The target is a MIP18 family-like domain-containing protein from Balneolaceae. The site approached by the antibody Fv consists mostly of loops, where hydrophobic side chains lie among threonines, acidic residues and exposed backbone.

Target sequence: MDSTPIDRRTIVRQLRDVIDPELGVNIVDLGLVYNILIGDDKVVLEYTVTTPGCPMRRYLQQEIEKALESIEEIDNYEAKIVWEPEWNVDMIKDDVEFFAHPPPQQRV

Starting Fv: VH: QVQLVQSGAEVKKPGASVKVSCKAFGYTFTKDLMHWVRQAPGQGLEWVGWIFSLNGNAKYAQKFQGRVTMTRDTSISTAYMELSRLRSDDTAVYYCARDPLIRRSVNLDVWGQGTMVTVSS VL: DIQMTQSPSSVSASVGDRVTIACRASQDINNRLNWYQQRPGKAPQLLIYAASTLQSGVPSRFSGSGSGTDFTLTINSLQPEDFATYYCQQSLGLRATFGGGTKLEIK

Structure prediction before any mutation:
Amino acid sequence: MDSTPIDRRTIVRQLRDVIDPELGVNIVDLGLVYNILIGDDKVVLEYTVTTPGCPMRRYLQQEIEKALESIEEIDNYEAKIVWEPEWNVDMIKDDVEFFAHPPPQQRV
Amino acid sequence: QVQLVQSGAEVKKPGASVKVSCKAFGYTFTKDLMHWVRQAPGQGLEWVGWIFSLNGNAKYAQKFQGRVTMTRDTSISTAYMELSRLRSDDTAVYYCARDPLIRRSVNLDVWGQGTMVTVSS
Amino acid sequence: DIQMTQSPSSVSASVGDRVTIACRASQDINNRLNWYQQRPGKAPQLLIYAASTLQSGVPSRFSGSGSGTDFTLTINSLQPEDFATYYCQQSLGLRATFGGGTKLEIK
């Protein structure tokens, strides 16, 4: 096997370019990405949406697929919508990078 | 006790602007949407828009696009709606209402008391 | 855009009556419909969400039914405090759309 190992952090970084068109927050920080399953033969992304019957489901699916396809190391993927657990606002990340000043150890 | 308290009544002349405030109590202000809904005298409810307190992103009804600006100050848990170039038909009670986004639906579960805005010569 | 149509625009009824108010959506909204009560001079209050689920503190004489495009609010055994205007609201997206309202007058 001559392929470079797939780095979960690379996947997360690309998914941060996918913006939920309703709330204007990337899907990672919004808590819409539930699982990234890196298997021997494919990557499975499990994600959800903030509203049922969201008219932008197809749009989000397409943007997620574009993000995964931009990663050279991914040969095969599946991006599937899941409904459990039901999304709620408490799943929005309490990331210091969103709301707060940089951590004390970080440079400006 | 979740509560929304709005600023007091305003009287404005045509062409002016008004800024209504809505202070939130008893919940995490930054994780909810704040909607604004107005009601002209004797009329029904009309959605104006919402602001996401987390990032300040806002969406407006097409009718108000270009005349309304929604902002917030998270340090005092307060949302604002500013309506410019006022006309007499903007005379209404303006409500703020919280949407906690639970159950993946828009539910306006807590309303402010309303702010009467009167636009007259 | 989803349009919401309420009927009737007003209804008169007596204490103890059963009253039914209708709401129609211009497209399928599944069970994503809410009902609000607005008493004179007061802000609206959420009564029912997800078509049929009562908000906490709402009396059991209120019930909601329907799915898809056609919804009803029913008040069993009308009380004097139920004199109000009732609004439906589609909750499918993040853009709220209200029906025109139904004014309930007690004879």

All structures and binding effects described here are computed, and none is measured. HC and LC mark the antibody's heavy and light chains, each numbered sequentially. Every variant is compared with the baseline, the best design up to that point.

## Variant 1: HC position 31

HC p.Lys31His is predicted to destabilize the complex. The CDR-H1 lysine rests against target Val89, hydrogen-bonds to the Ile92 backbone and forms a salt bridge with Asp94. Histidine is shorter and mostly neutral, so it may lack the necessary reach, although its placement is uncertain.

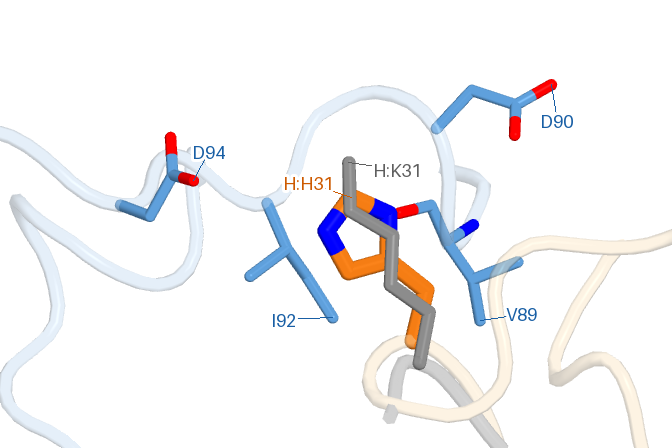
HC p.Lys31His, with the old side chain in gray, the new in orange, and target Val89, Asp90, Ile92 and Asp94 in blue. Only one of the repeated predictions is pictured each time, with dashes for its possible hydrogen bonds; the text follows the consensus of the predictions, so the two can differ.

## Variant 2: HC position 52

With HC p.Phe52Tyr, the Fv is predicted to bind worse. The CDR-H2 phenylalanine makes a nonpolar contact with target Leu23. An added hydroxyl could be costly to bury there, but no reliable model of the variant confirms this.

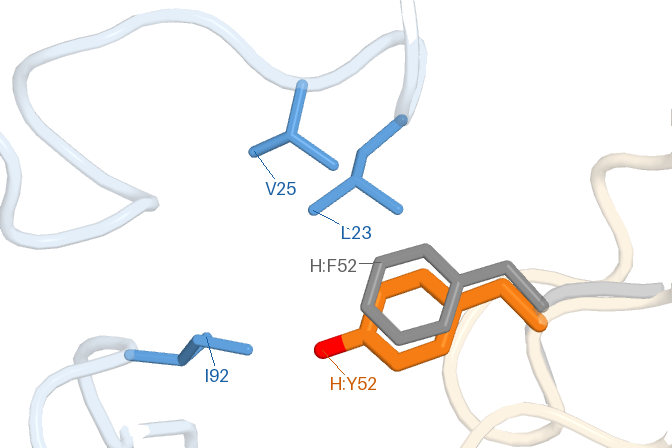
HC p.Phe52Tyr, superimposed on the earlier pose, with target Leu23, Val25 and Ile92.

## Variant 3: LC position 94

LC p.Leu94Val underperforms in silico. This CDR-L3 leucine lies against target Glu22 and Thr51, linking separate loops. The shorter valine may fail to span them, though its contacts cannot be assigned with confidence.

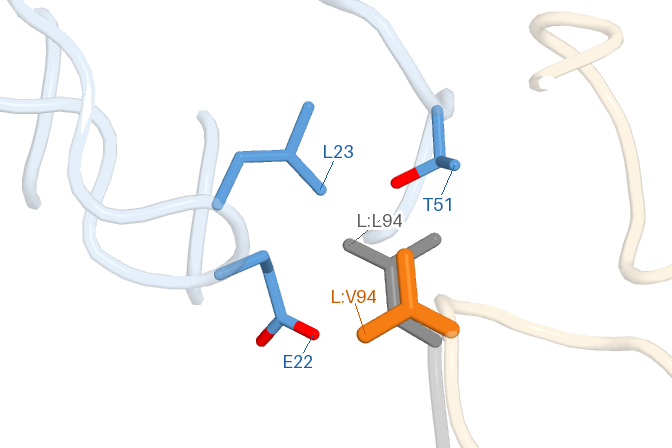
LC p.Leu94Val beside target Glu22, Leu23 and Thr51.

## Variant 4: HC position 54

HC p.Leu54Gly gives a predicted loss. The leucine only grazes target Val25 and the variant has no dependable pose, so contacts explain little. Glycine may make CDR-H2 more flexible and therefore more costly to order on binding.

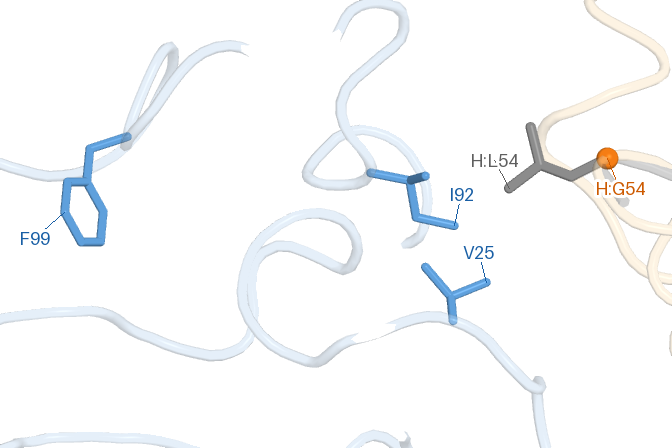
HC p.Leu54Gly with target Val25, Ile92 and Phe99.

## Variant 5: LC positions 93 and 94

LC p.Gly93Thr + p.Leu94Tyr is predicted to stabilize the complex. LC Thr93 meets target Gly53, where glycine has no lasting contact. LC Tyr94 preserves the packing against target Glu22 and Thr51 and adds a hydrogen bond to Thr50; a ring tipped with a hydroxyl seems to suit this partly polar surface.

Nearby, LC Leu92 gains contact with target Gly53 and bonds through its backbone to Thr51. HC Arg104 exchanges packing on target Thr50 for a bond to the Pro85 backbone, while HC Trp50 and HC Leu101 release target Leu23 and Trp87, respectively. Neither mutation can be credited alone, and both enter the baseline.

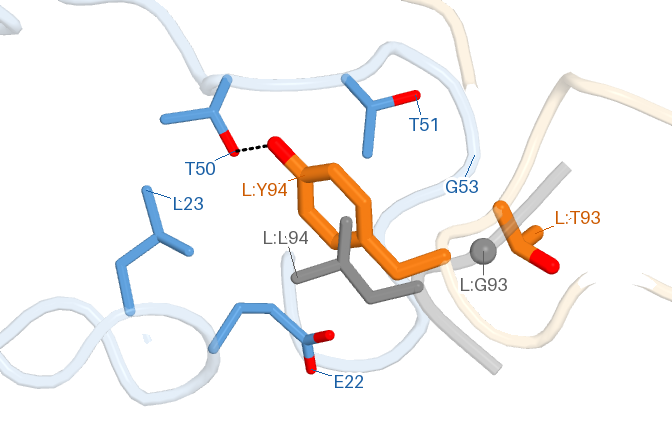
LC p.Gly93Thr + p.Leu94Tyr with target Glu22, Leu23, Thr50, Thr51 and Gly53.

## Variant 6: HC positions 57 and 59

HC p.Asn57Tyr + p.Lys59Val is predicted to be tolerated, without benefit. The original asparagine and lysine hydrogen-bond to the backbones of target Glu22 and Pro21, respectively. The tyrosine instead lies on target Leu23 and Gly24, and the valine finds no consistent partner.

Neighboring aromatic residues gain packing on target Leu23 and Val25, but HC Arg104 loses its hydrogen bonds and LC Thr93 its contact. These changes plausibly cancel, and the baseline stands.

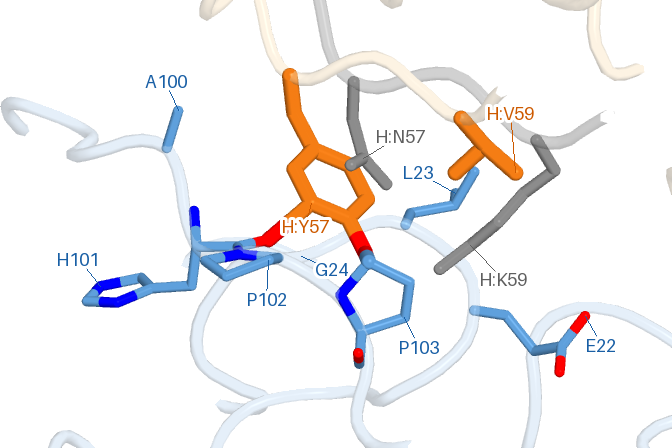
HC p.Asn57Tyr + p.Lys59Val with target Glu22 to Gly24 and Ala100 to Pro103.

## Variant 7: LC position 92

A predicted gain follows from LC p.Leu92Trp. Like leucine, tryptophan covers target Pro52 and Gly53, but its backbone hydrogen bond goes to the Gly53 backbone in place of Thr51. Proline and glycine offer a compact surface that a broad indole probably covers well. LC Arg32 also gains a salt bridge to target Glu86, and HC Arg104 reaches target Thr51. The mutation is carried forward.

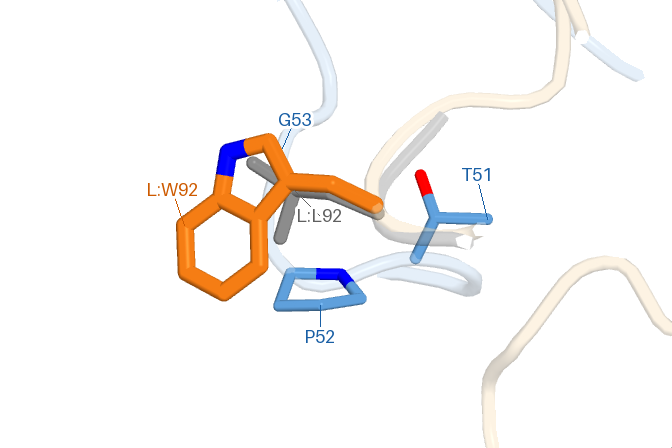
LC p.Leu92Trp beside target Thr51, Pro52 and Gly53.

## Variant 8: HC position 55

HC p.Asn55Glu is predicted to be severely damaging. Asparagine hydrogen-bonds to the backbone of target Leu23 and Gly24, whereas glutamate merely leans on Val25. A longer, charged side chain with no hydrogen to donate is probably a poor match for this loop. Despite some new packing nearby, HC Asn57 shifts its bond from target Glu22 to Leu23, and HC Lys31 loses its salt bridge.

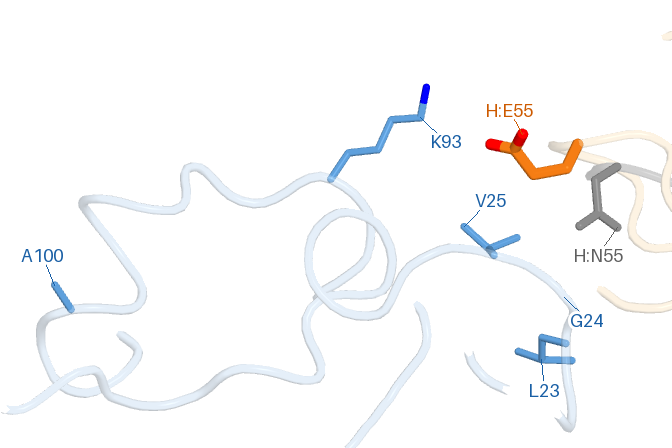
HC p.Asn55Glu with target Leu23, Gly24, Val25, Lys93 and Ala100.

## Variant 9: HC position 57

HC p.Asn57Val leaves predicted binding essentially unchanged. A bond to the target Glu22 backbone and packing on Leu23 give way to glancing contacts along Glu22 to Gly24. The asparagine's bond may be worth little more than the bond to water it replaces. The baseline is retained.

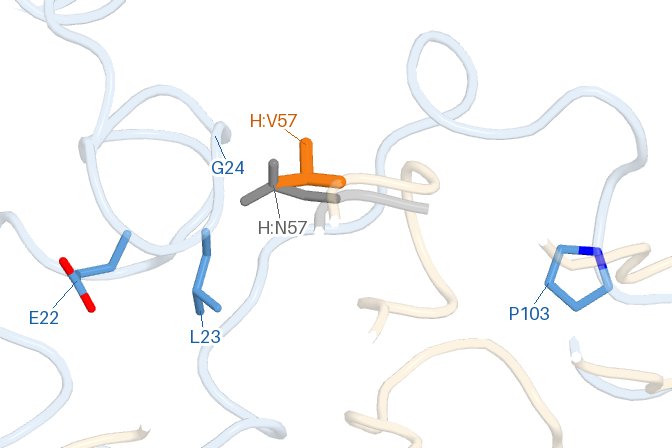
HC p.Asn57Val with target Glu22, Leu23, Gly24 and Pro103.

## Variant 10: HC position 101

A large predicted loss accompanies HC p.Leu101Val. Valine keeps this CDR-H3 residue's packing and backbone hydrogen bond with target Val89, and even adds contact with Trp87. However, HC Arg104 loses touch with target Thr51 and Pro85. Branching close to the backbone may distort the loop, since the local contacts do not explain so large an effect.

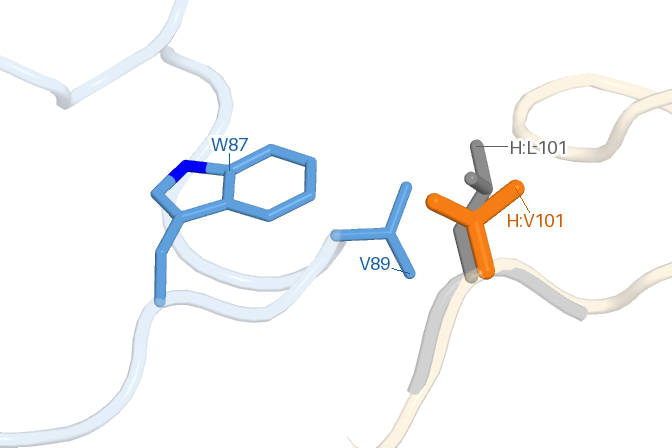
HC p.Leu101Val beside target Trp87 and Val89.

## Variant 11: HC position 52

HC p.Phe52Trp is predicted to destabilize the complex greatly. Phenylalanine contacts target Leu23 alone, while tryptophan also reaches Val25, Leu30 and Ile92. Meanwhile HC Asn55 loses its bond to target Gly24, HC Asn57 switches from target Glu22 to Leu23, and the HC Lys31 salt bridge breaks. The larger ring appears to gain surface by displacing its neighbors. Together with the tyrosine result, this suggests little room beyond phenylalanine.

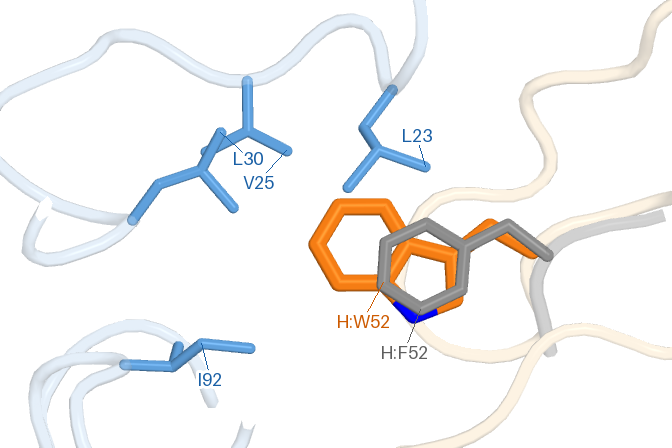
HC p.Phe52Trp with target Leu23, Val25, Leu30 and Ile92.

## Variant 12: HC position 104

HC p.Arg104Lys is neutral in silico. Arginine hydrogen-bonds to target Thr48 and the Pro85 backbone, and lies against Thr51, Pro52, Trp83 and Glu86. Lysine retains only the Glu86 contact. CDR-L3 gains bonds to target Thr50 and Thr51, while HC Lys31 loses its salt bridge. Arginine's many contacts may scarcely repay the cost of burying its charge. Lysine is not adopted.

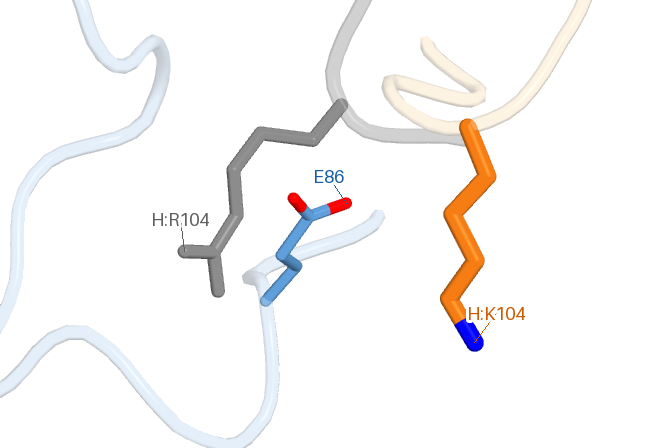
HC p.Arg104Lys with target Glu86, the old binder superimposed on the new pose.

## Variant 13: LC position 93

The Fv carrying LC p.Thr93Pro is predicted to bind far worse. Threonine sits against target Gly53, but the proline variant cannot be placed reliably. Proline restricts the backbone and removes its amide hydrogen, which could misalign the flanking LC Trp92 and LC Tyr94.

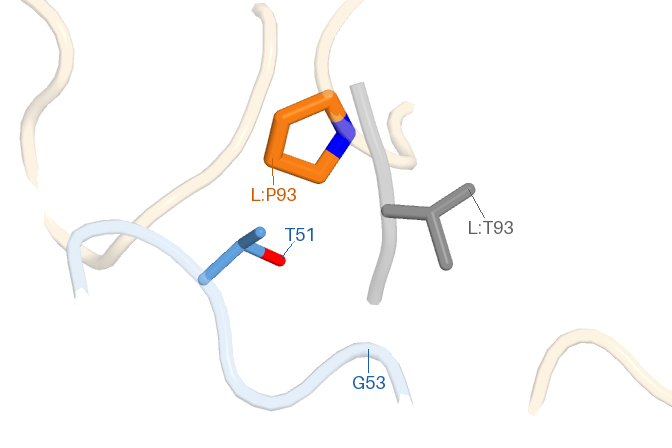
LC p.Thr93Pro beside target Thr51 and Gly53.

## Variant 14: HC position 104

HC p.Arg104Gln is predicted to be strongly advantageous. Glutamine keeps the hydrogen bond to target Thr48 and the packing on Thr51, Trp83 and Glu86. It gives up Pro52 and Pro85, but bonds to the Val49 backbone and pairs its own backbone with that of Trp87.

A shorter, neutral amide can both donate and accept hydrogen bonds. It probably satisfies these polar groups at a lower desolvation cost than either arginine or lysine. This variant becomes the baseline.

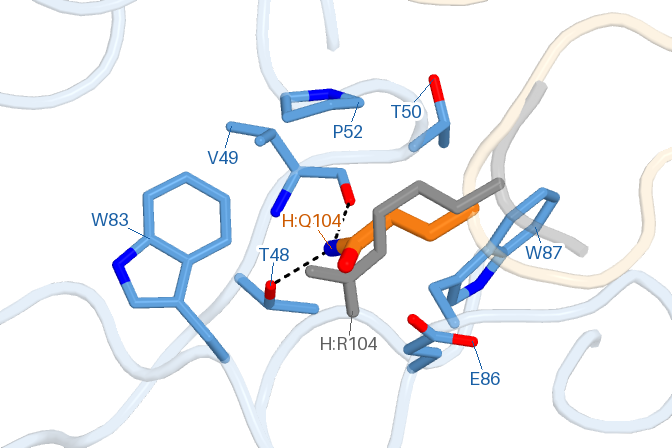
HC p.Arg104Gln with target Thr48, Val49, Thr50, Pro52, Trp83, Glu86 and Trp87.

## Variant 15: HC positions 102 and 105

HC p.Ile102Leu + p.Ser105Thr underperforms the baseline in silico. Before and after, both positions only brush the target, around Asn88 and Thr50, respectively. HC Gln104, however, loses its packing on target Thr51 and Trp83. This suggests an indirect disturbance of CDR-H3, which cannot be assigned to either mutation alone.

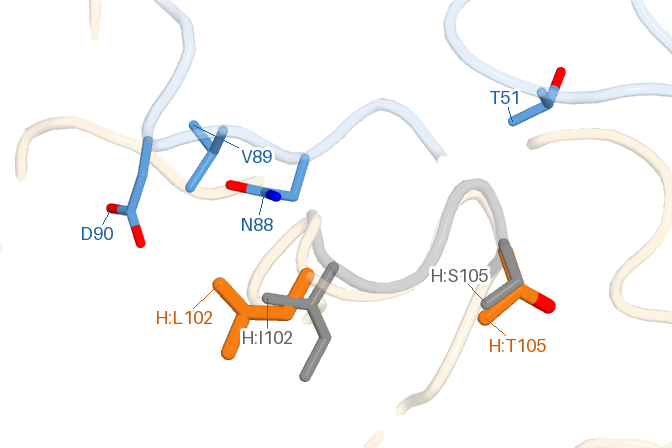
HC p.Ile102Leu + p.Ser105Thr with target Thr51, Asn88, Val89 and Asp90.

## Variant 16: HC position 57

On the baseline containing HC Gln104, HC p.Asn57Val is predicted to be tolerated, with no gain. Light contacts again replace the bond to target Glu22 and the packing on Leu23, and HC Asn55 also loses its bond to target Gly24. Neither bond seems essential in this setting, and the baseline is unchanged.

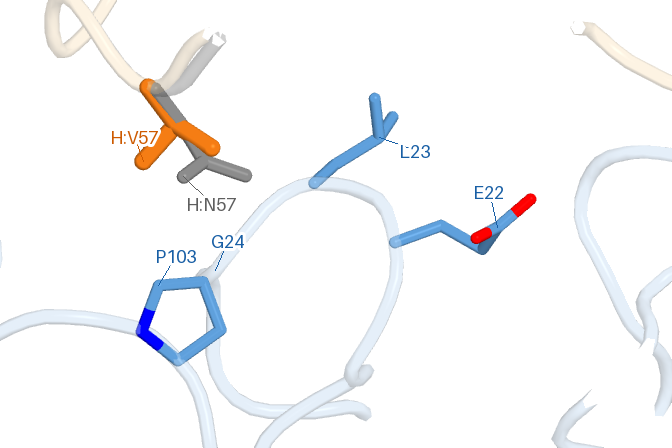
HC p.Asn57Val with target Glu22, Leu23, Gly24 and Pro103, the old binder superimposed on the new pose.

## The resulting interface

The best design combines HC p.Arg104Gln with LC p.Leu92Trp + p.Gly93Thr + p.Leu94Tyr. It is predicted to bind far better than the starting Fv, and its interface is modelled with confidence.

Final Fv: VH: QVQLVQSGAEVKKPGASVKVSCKAFGYTFTKDLMHWVRQAPGQGLEWVGWIFSLNGNAKYAQKFQGRVTMTRDTSISTAYMELSRLRSDDTAVYYCARDPLIRQSVNLDVWGQGTMVTVSS VL: DIQMTQSPSSVSASVGDRVTIACRASQDINNRLNWYQQRPGKAPQLLIYAASTLQSGVPSRFSGSGSGTDFTLTINSLQPEDFATYYCQQSWTYRATFGGGTKLEIK

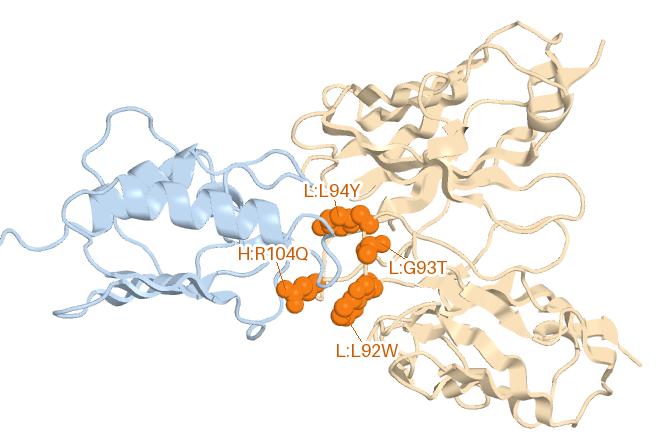
The final complex, with the target in pale blue, the binder in pale orange and the mutated side chains as orange spheres.

The predictions favor a neutral amide at HC 104, able to bond with target Thr48 and the neighboring backbone. In CDR-L3 they favor tryptophan at LC 92, over target Pro52 and Gly53, together with the LC Thr93 and Tyr94 pair, which extends the contact to target Thr50 and Glu22. They also favor keeping HC Phe52 on target Leu23, HC Asn55 along the adjoining backbone, and HC Leu101 and HC Lys31 against the target's helical Val89. HC 57 is comparatively permissive.

The predictions weigh against a larger ring at HC 52, glutamate at HC 55, histidine at HC 31 and shortening to valine at HC 101 or LC 94. Changes that may reshape a loop also fare poorly, including glycine at HC 54, proline at LC 93 and the paired mutations around HC Gln104. At this site, well-matched shape and hydrogen bonding appear to matter more than the sheer extent of contact.